# Sequence changes in a nanobody against a Butyricimonas acyltransferase

The target is an acyltransferase from Butyricimonas, an enzyme that transfers acyl groups; the sequence shown may be one domain of it.

Target sequence: MINFRYLIIRILSKIHTLILSNSYNFIGNKTVVYYRSRIINKVKGGITIGNRCLIERTSYEYHAGMPFYTTLLNDGSNSYISIGNNCRLNGVYIHSQDYITIGNNCVMASGISIIDSNAHQVNSLNRLEGRDKAKGITIGNNVWIGLNAIILKDTIIGDNCVISAGSIVKGNFAKNSIIQGNPAVIVGTVGFDNN

Starting nanobody (VHH) sequence: QVQLQESGGGLVQPGGSLRLSCAASGRISSNSRMSWFRQAPGKEREFVATAVGIVNPTFYADSVQGRFTVSRDNAKNTVYLQMNSLKPEDTAVYYCAIRGVPGVPSSGYYWGQGTQVTVSS

Modelled complex:
Amino acid sequence: MINFRYLIIRILSKIHTLILSNSYNFIGNKTVVYYRSRIINKVKGGITIGNRCLIERTSYEYHAGMPFYTTLLNDGSNSYISIGNNCRLNGVYIHSQDYITIGNNCVMASGISIIDSNAHQVNSLNRLEGRDKAKGITIGNNVWIGLNAIILKDTIIGDNCVISAGSIVKGNFAKNSIIQGNPAVIVGTVGFDNN
Amino acid sequence: QVQLQESGGGLVQPGGSLRLSCAASGRISSNSRMSWFRQAPGKEREFVATAVGIVNPTFYADSVQGRFTVSRDNAKNTVYLQMNSLKPEDTAVYYCAIRGVPGVPSSGYYWGQGTQVTVSS
């Protein structure tokens, strides 16, 4: 028996994805953006998503839970968000006011926030004046980001890194690192079997 | 350090064509964006076109859409701007710019030196 609810969700998401691909956003081939996920882009060409990405699921279909639908917000004057190929995002908030780049083959669990600005100035006697200077985030290929992790401005994550659940990440992390904690630090390396 | 060098500018008659090149020296990742901007005399620098490195789509300002084509050769770390049907209004210094280079300060674009394009009868 075909699950008509699943079929309807897939049709709505394919239509949503088609509408999103315009002069402001590039969405690659075979990429599906879940119909409740939001792409809010104020810069022409400011959001690009590669091929074969899955920007889904519904919260009840994701076993670890999903506290919010994926949102890509790009609202700096010349900011961008670039996502490579074969990525999965499951309830991820990405807010760019400078740039946020994500490579290929990345997997992101739910509840994740990736933000390149503090919004308000840290070193100010007046929280309502001025804005924090955004500093971009670079995430490499084949990165796994665990549940509820937060990636802060001016962070570089090398290829093949694993970010443990609940980590608060800021800084420069070499490829093949296991990153954990608040503040997050390297707690190990990813081992690859050479056989 | 990343260095950008534009070439291909010059004097051309209205309706003519030019091809600009911008070669980057140093390490450029596929995550970087390479763009063209221009600045006419007495005007602010304005966006022209961009080539996204990861998936390689292209984006254009409305004023050049359909006349200009940007392309990128990631193997040569080079971006090109093919400019067709040139108008006197296209006269400007054309700048190559790059963002999203890991390990480089993230405050805005890193700029080339510029190349002059003059469209005149």

Both chains are numbered sequentially from their first residue, so nanobody positions do not follow an antibody scheme. All structures and binding outcomes below are computed predictions; nothing here has been measured in a laboratory.

The site on the target combines strand residues, among them F26, T48, Y80, S82, T101 and T138, with loop residues such as K44, G45, N78 and D98. In the starting model, the binder's CDR1 places N31 against T101 and R33 against Y80. In CDR2, V52, V55, P57 and F59 lie along F26, G45, T48 and G50, while framework residue D62 forms a salt bridge with K44. In CDR3, R99 pairs with D98, P102 meets T138 and Y109 rests on N78.

Each trial alters the reference, meaning the best predicted design so far.

## 1. N31->H/R99->K

Trial 1 combines N31->H in CDR1 with R99->K in CDR3. The variant is a better predicted binder than the starting design, and both replacements pass into the new reference. N31 only rests against the target's T101. H31 also reaches T138, hydrogen-bonds to T101 and forms a backbone hydrogen bond to Y80. K99 keeps the salt bridge with D98 that R99 makes, along with the hydrogen bonds around N78, Y80 and D98. The larger, polar histidine probably suits this threonine-lined patch, though the trial does not separate the two changes.

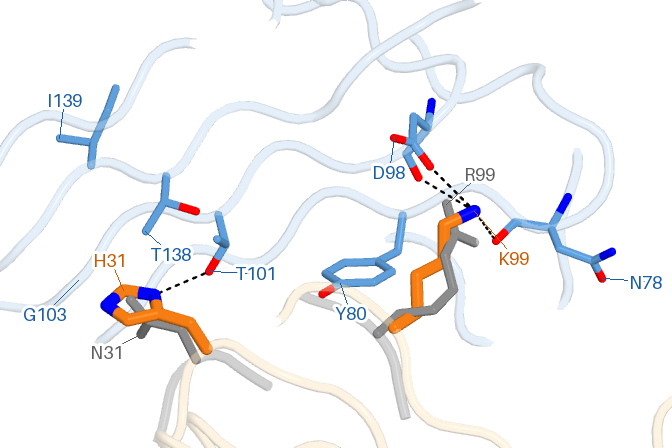
Close-up of N31->H and R99->K with target residues including N78, Y80, D98, T101 and T138; the old side chains are gray, the new ones orange and the target's residues blue. These views use one predicted model apiece and draw its polar contacts as dashes; the discussion ignores those that don't recur across predictions.

## 2. S32->R/V52->P/P57->V/K99->M

This trial makes four replacements: S32->R in CDR1, V52->P and P57->V in CDR2, and K99->M in CDR3. The variant comes out far behind in the prediction, and the reference stands. M99 still lies against D98 and Y80 but loses the salt bridge and hydrogen bonds of K99. P52 has no lasting contact with the target, R32 leans on Y99, and V57 stays against F26 as P57 does. A likely contributor is that uncharged methionine cannot answer the charge of D98, but the four effects remain entangled.

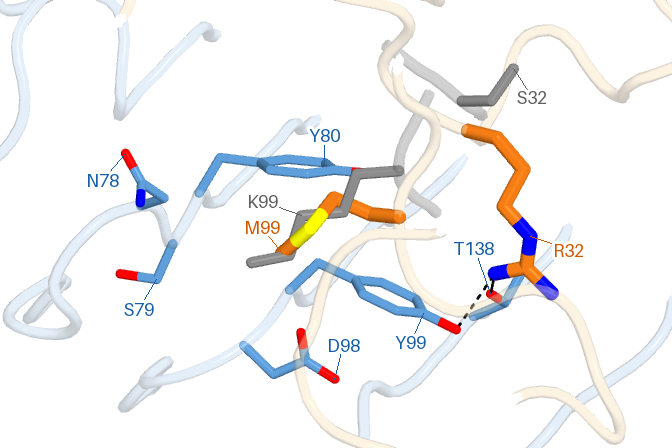
Close-up of K99->M and S32->R with target residues including N78, Y80, D98, Y99 and T138.

## 3. R33->A/F59->Y

Here R33->A in CDR1 is paired with F59->Y in CDR2. The result is a much poorer predicted binder, so neither is kept. In the reference, R33 hydrogen-bonds to the backbone of G45 and to T48 and S82, and lies against Y80; F59 covers G45 and T48. The variant has no reliably modelled placement, so its new contacts cannot be read. Alanine is presumably too short and nonpolar to replace the arginine's hydrogen bonds. The share due to F59->Y is unknown.

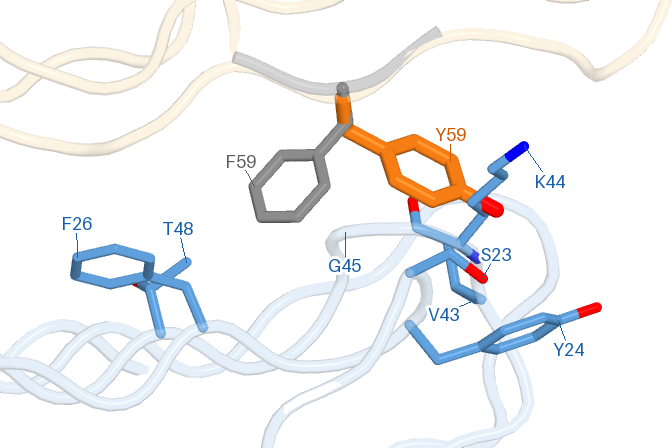
Close-up of F59->Y, with the variant laid onto the earlier design's pose, near target residues including F26, K44, G45 and T48.

## 4. S32->G/G100->M

Trial 4 joins S32->G in CDR1 to G100->M in CDR3. It falls far behind the reference in the prediction, which therefore stays unchanged. Both original residues make only light contact: S32 with the target's Y80, G100 with Y80 and Y99. The variant's pose is too uncertain to show what replaces them. Methionine may crowd a spot where glycine has no side chain, but the contacts alone do not explain so large a loss.

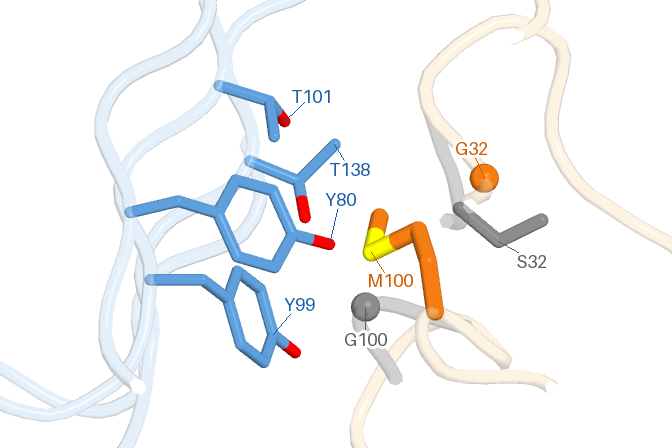
Close-up of G100->M and S32->G with target residues Y80, Y99, T101 and T138.

## 5. F59->L/G108->Y

The replacements are F59->L in CDR2 and G108->Y in CDR3. Together they give a much poorer predicted binder, and the reference is retained. F59 rests on the target's G45 and T48, whereas G108 only brushes D98. With no dependable pose for the variant, the fate of these contacts is unclear. Leucine is greasy like phenylalanine but lacks its flat aromatic ring, which may matter here; the bulk added at position 108 could equally be involved.

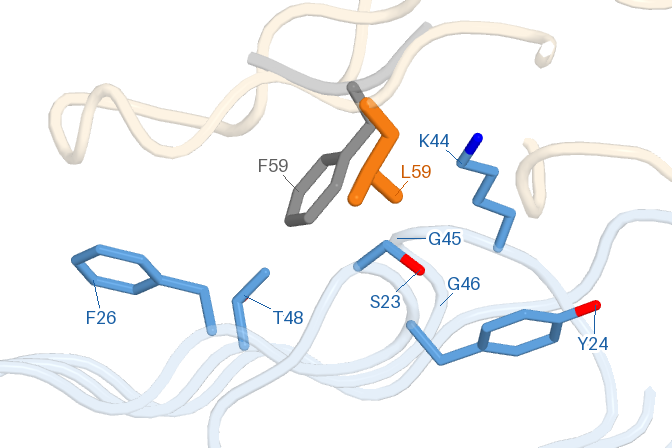
Close-up of F59->L, with the variant laid onto the earlier design's pose, near target residues including F26, K44, G45 and T48.

## 6. K99->S/V101->E/G103->V/Y109->T

Four CDR3 replacements are tested together: K99->S, V101->E, G103->V and Y109->T. The variant ranks far behind the reference as a predicted binder, and none is carried forward. K99 is the best connected of the four original residues, with its salt bridge to D98 and hydrogen bonds around N78 and Y80. Y109 rests on N78, while V101 and G103 have only slight contact with Y99 and I156. Short, uncharged serine cannot restore the salt bridge, a plausible part of the loss, but the variant's binding pose is unresolved and no single change can be blamed.

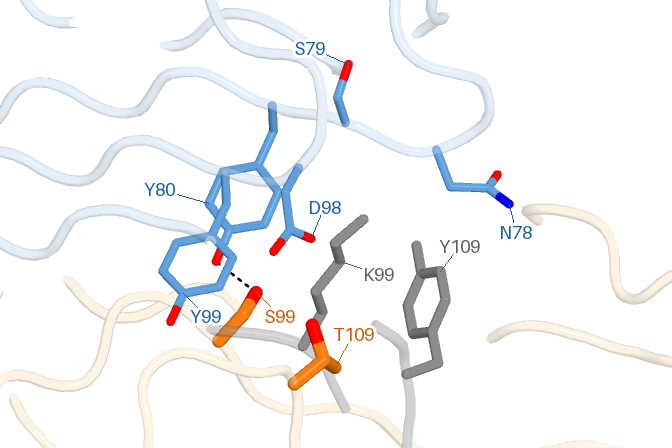
Close-up of K99->S and Y109->T with target residues N78, S79, Y80, D98 and Y99.

## 7. S32->T/P57->A/K99->Y/V104->L

This set comprises S32->T in CDR1, P57->A in CDR2, and K99->Y and V104->L in CDR3. It is a better predicted binder, and all four replacements enter the reference. Y99 gives up the salt bridge but hydrogen-bonds to D98, lies against N78, Y80 and D98, and keeps the backbone hydrogen bond to Y80. A57 stays on F26, T32 touches Y80 as lightly as S32 does, and L104 gains slight contact with K135. Elsewhere, H31 moves from T138 towards S82, and V55 reaches T48. Tyrosine's aromatic surface and polar hydroxyl may compensate for the lost charge, although the gain belongs to the set.

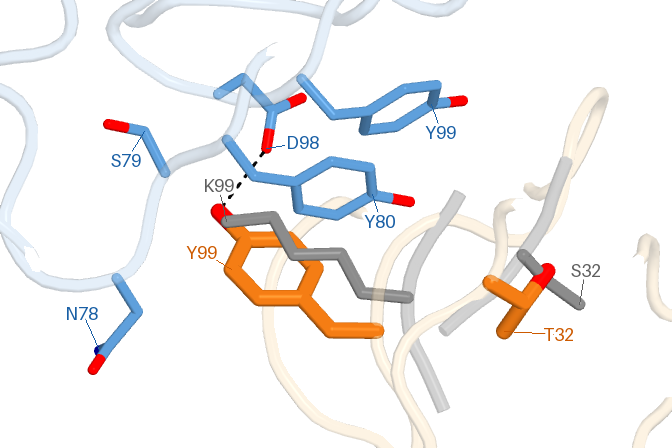
Close-up of K99->Y and S32->T with target residues N78, S79, Y80, D98 and Y99.

## 8. V55->L/L104->H

Trial 8 tests V55->L in CDR2 and L104->H in CDR3. The pair is a much poorer predicted binder, so V55 and L104 remain. L55 holds on to the target's F26 and gains G50 and N51, but gives up the contact V55 makes with T48. H104 stays near K135 with the same slight contact as L104. These modest shifts do not account for the size of the drop, and the trial cannot say which replacement matters more.

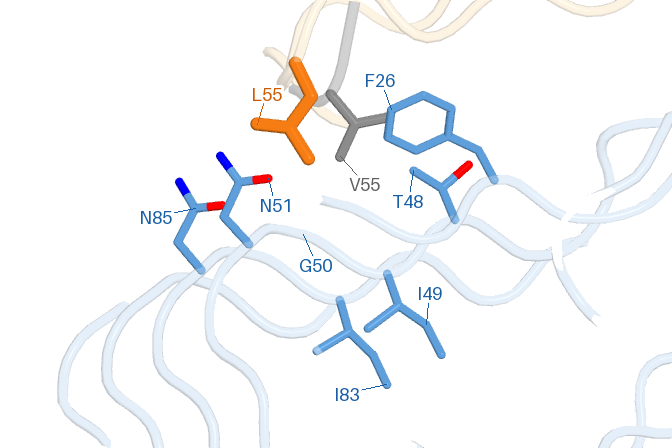
Close-up of V55->L with target residues including F26, T48, G50 and N51.

## 9. R33->S/P102->Y

R33->S in CDR1 is combined with P102->Y in CDR3. The variant comes out far behind in the prediction, leaving the reference as it is. R33 hydrogen-bonds to T48 and the backbone of G45 and rests on Y80; P102 sits against T138. No trustworthy arrangement of the variant is available for comparison. Serine is polar but much shorter than arginine, so it probably cannot cover the same contacts. Whether Y102 adds to the loss is left open.

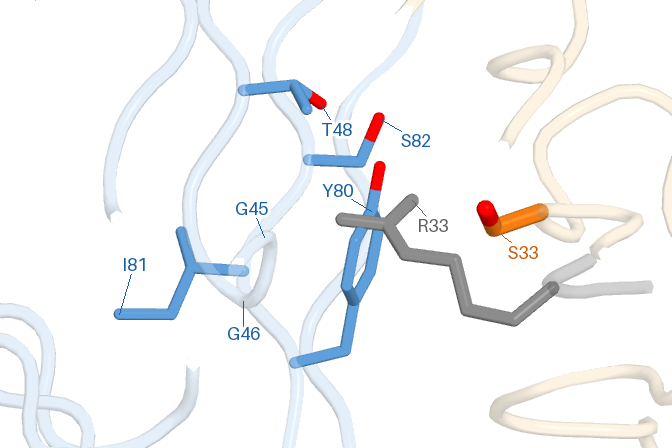
Close-up of R33->S with target residues including G45, T48, Y80 and S82.

## 10. R33->K/F59->L/Y99->N/V101->I

The four replacements are R33->K in CDR1, F59->L in CDR2, and Y99->N and V101->I in CDR3. This is a much poorer predicted binder than the reference, and all four are dropped. Three of the original residues are well engaged: R33 with G45, T48 and Y80; F59 with S23, N25, F26, G45 and T48; and Y99 with N78, Y80 and D98. V101 has only glancing contact with Y99 of the target. Losing two aromatic side chains at once may weaken the interface, but the model does not settle on a pose, and the effect of lysine at position 33 cannot be isolated.

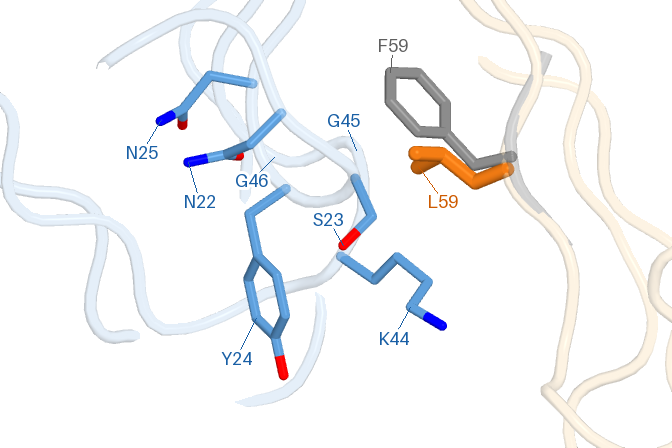
Close-up of F59->L, with the variant laid onto the earlier design's pose, near target residues including S23, N25, K44 and G45.

## 11. H31->N/V52->F/L104->V/P105->L

This trial brings together H31->N in CDR1, V52->F in CDR2, and L104->V and P105->L in CDR3. It trails the reference by a wide margin in the prediction, and nothing is carried forward. N31 keeps its contacts with S82 and T101 and gains a hydrogen bond to the backbone of I102, but loses the backbone hydrogen bond to Y80. F52 rests on T48, just as V52 does. L105 lacks the backbone hydrogen bond that P105 makes to K135, while V104 changes little. The contacts are rearranged more than removed, so they leave the large drop unexplained.

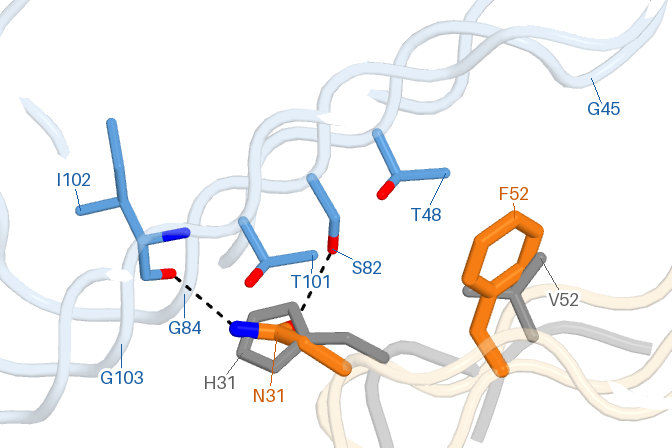
Close-up of H31->N and V52->F with target residues including G45, T48, S82, T101 and I102.

## 12. R33->S

A single CDR1 replacement, R33->S, is tested alone. It gives a much poorer predicted binder, and R33 stays. In the reference this arginine hydrogen-bonds to T48 and the backbone of G45 and lies against Y80. The serine variant has no well-defined pose. The likely reason is size and charge: serine is short and neutral, and cannot span the arginine's contacts. Because nothing else changes, the predicted loss can be assigned to this position.

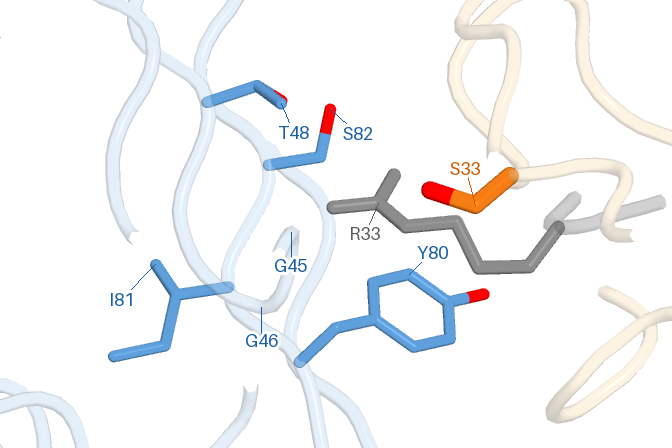
Close-up of R33->S with target residues including G45, T48, Y80 and S82.

## 13. G100->V/S107->G

Both replacements lie in CDR3: G100->V and S107->G. The variant is a much poorer predicted binder, and the reference holds. G100 lightly touches the target's Y80 and Y99, and S107 has similarly slight contact with D98, K133 and A134. Such weak contacts do not explain a large loss, and the variant's own pose is uncertain. Valine's added bulk where glycine has none is one possible cause, but S107->G is not excluded.

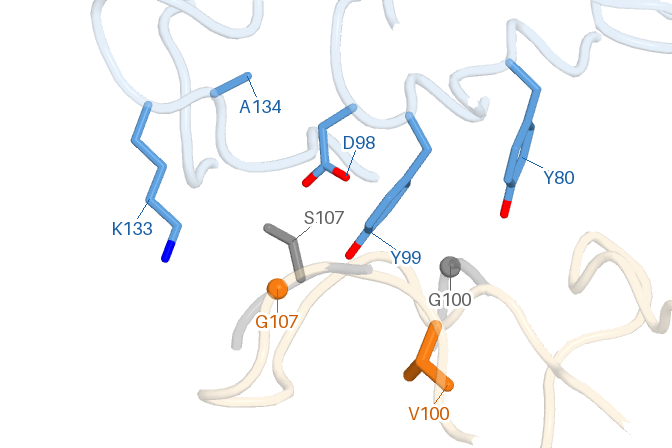
Close-up of S107->G and G100->V, with the variant laid onto the earlier design's pose, near target residues Y80, D98, Y99, K133 and A134.

## 14. V52->Y

One CDR2 replacement, V52->Y, is made alone. It comes out ahead in the prediction and becomes part of the reference. V52 touches only T48, whereas Y52 extends over G45, T48 and Y80 and hydrogen-bonds to the backbone of G45. Nearby, R33 exchanges its hydrogen bond to the backbone of G45 for one to the backbone of N78, and H31 returns from S82 to T101 and T138. Tyrosine probably suits this spot because it joins a broad aromatic surface to a polar hydroxyl.

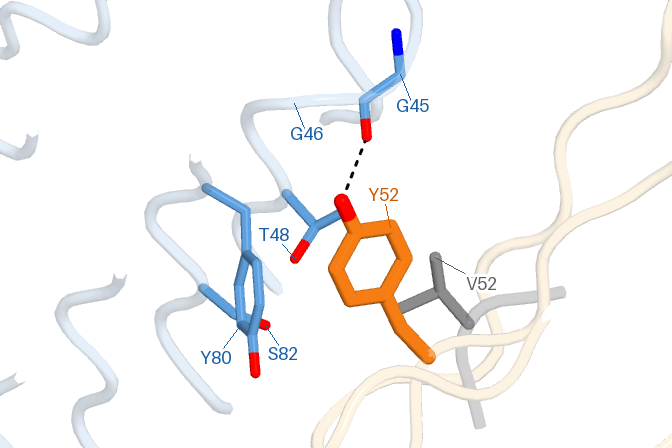
Close-up of V52->Y with target residues G45, G46, T48, Y80 and S82.

## 15. S107->H

The only replacement is S107->H in CDR3. It is about level with the reference in predicted binding, so S107 is kept. S107 hydrogen-bonds to D98; H107 loses that bond and only skims K133. P102's contact with T138 and L104's backbone hydrogen bond to K135 also disappear. Since the outcome hardly moves, these contacts appear to contribute little to the prediction.

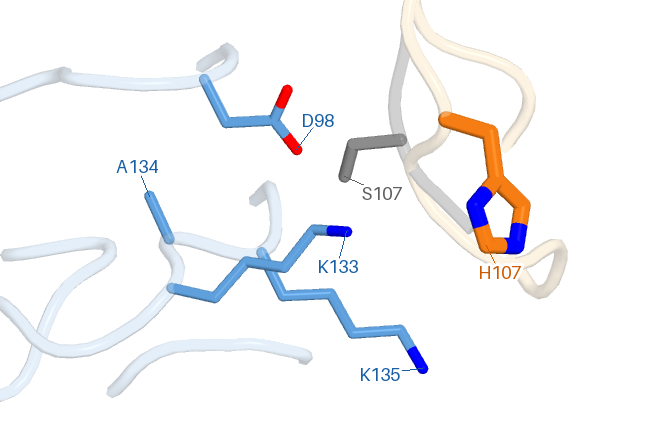
Close-up of S107->H with target residues D98, K133, A134 and K135.

## 16. S107->K

Trial 16 places a different side chain at the same CDR3 position, S107->K. The variant and the reference are nearly equal as predicted binders, and the reference does not change. K107 makes no lasting contact with the target, and L104 again loses its backbone hydrogen bond to K135. Neighboring S106, however, takes up a hydrogen bond to D98, which may offset the one S107 gives up.

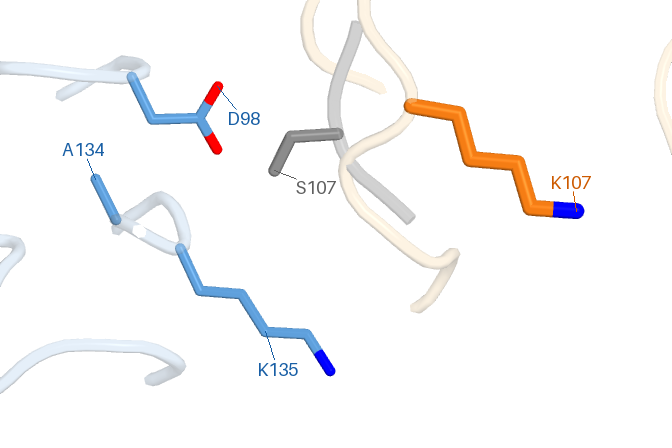
Close-up of S107->K with target residues D98, A134 and K135.

## 17. H31->F/A57->S/F59->R/Y99->R

The replacements are H31->F in CDR1, A57->S and F59->R in CDR2, and Y99->R in CDR3. Together they make a much poorer predicted binder, and none is adopted. All four original residues are engaged: H31 with Y80, T101 and T138; A57 with F26 and T48; F59 with a patch from S23 to T48; and Y99 with N78, Y80 and D98. The variant lacks a dependable pose. Charged arginine is a doubtful substitute for phenylalanine beside F26, but the individual effects cannot be separated.

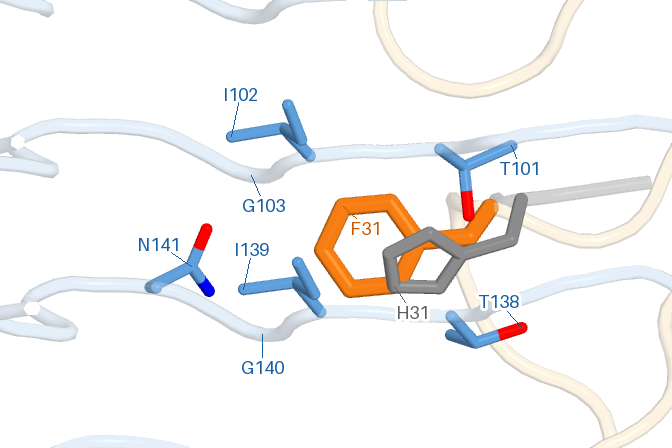
Close-up of H31->F with target residues including T101, I102, G103 and T138.

## The best predicted design

The reference set in trial 14 is the overall best, and a much better predicted binder than the starting design. It carries N31->H, S32->T, V52->Y, P57->A, R99->Y and V104->L.

Final nanobody sequence: QVQLQESGGGLVQPGGSLRLSCAASGRISSHTRMSWFRQAPGKEREFVATAYGIVNATFYADSVQGRFTVSRDNAKNTVYLQMNSLKPEDTAVYYCAIYGVPGLPSSGYYWGQGTQVTVSS

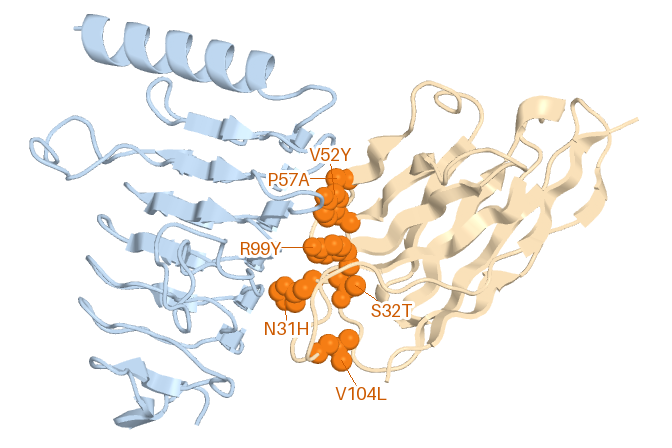
The whole final complex, with the target pale blue, the binder pale orange and the side chains that differ from the start shown as orange spheres.

## What this target wants from a binder

The predictions favor a long, charged arginine at position 33, beside Y80 and the G45 and N78 backbones. Serine alone causes a large predicted loss there; alanine and lysine also fare badly, but only in company.

Position 52 favors tyrosine, the clearest single gain. It covers G45, T48 and Y80 while adding a hydrogen bond. Phenylalanine and proline appear only in losing combinations, so their own effects are unresolved.

Position 59 favors keeping phenylalanine against F26, G45 and T48. Tyrosine, leucine and arginine all accompany large losses, though none is tested alone.

Position 99 should engage D98 and Y80. Lysine and then tyrosine arrive in improved sets, while methionine, serine, asparagine and a return to arginine occur in poorer ones. Tyrosine is the preferred choice, not an isolated winner.

Histidine at position 31 is a reasonable partner for T101 and T138, and small alanine at position 57 fits beside F26, again on evidence from combinations. Position 107 tolerates histidine or lysine with little predicted change.

The cautions are to avoid shortening R33, and to be wary of replacing F59, enlarging G100 or altering V55. Except for R33->S, these warnings rest on combined replacements and are best tested one at a time.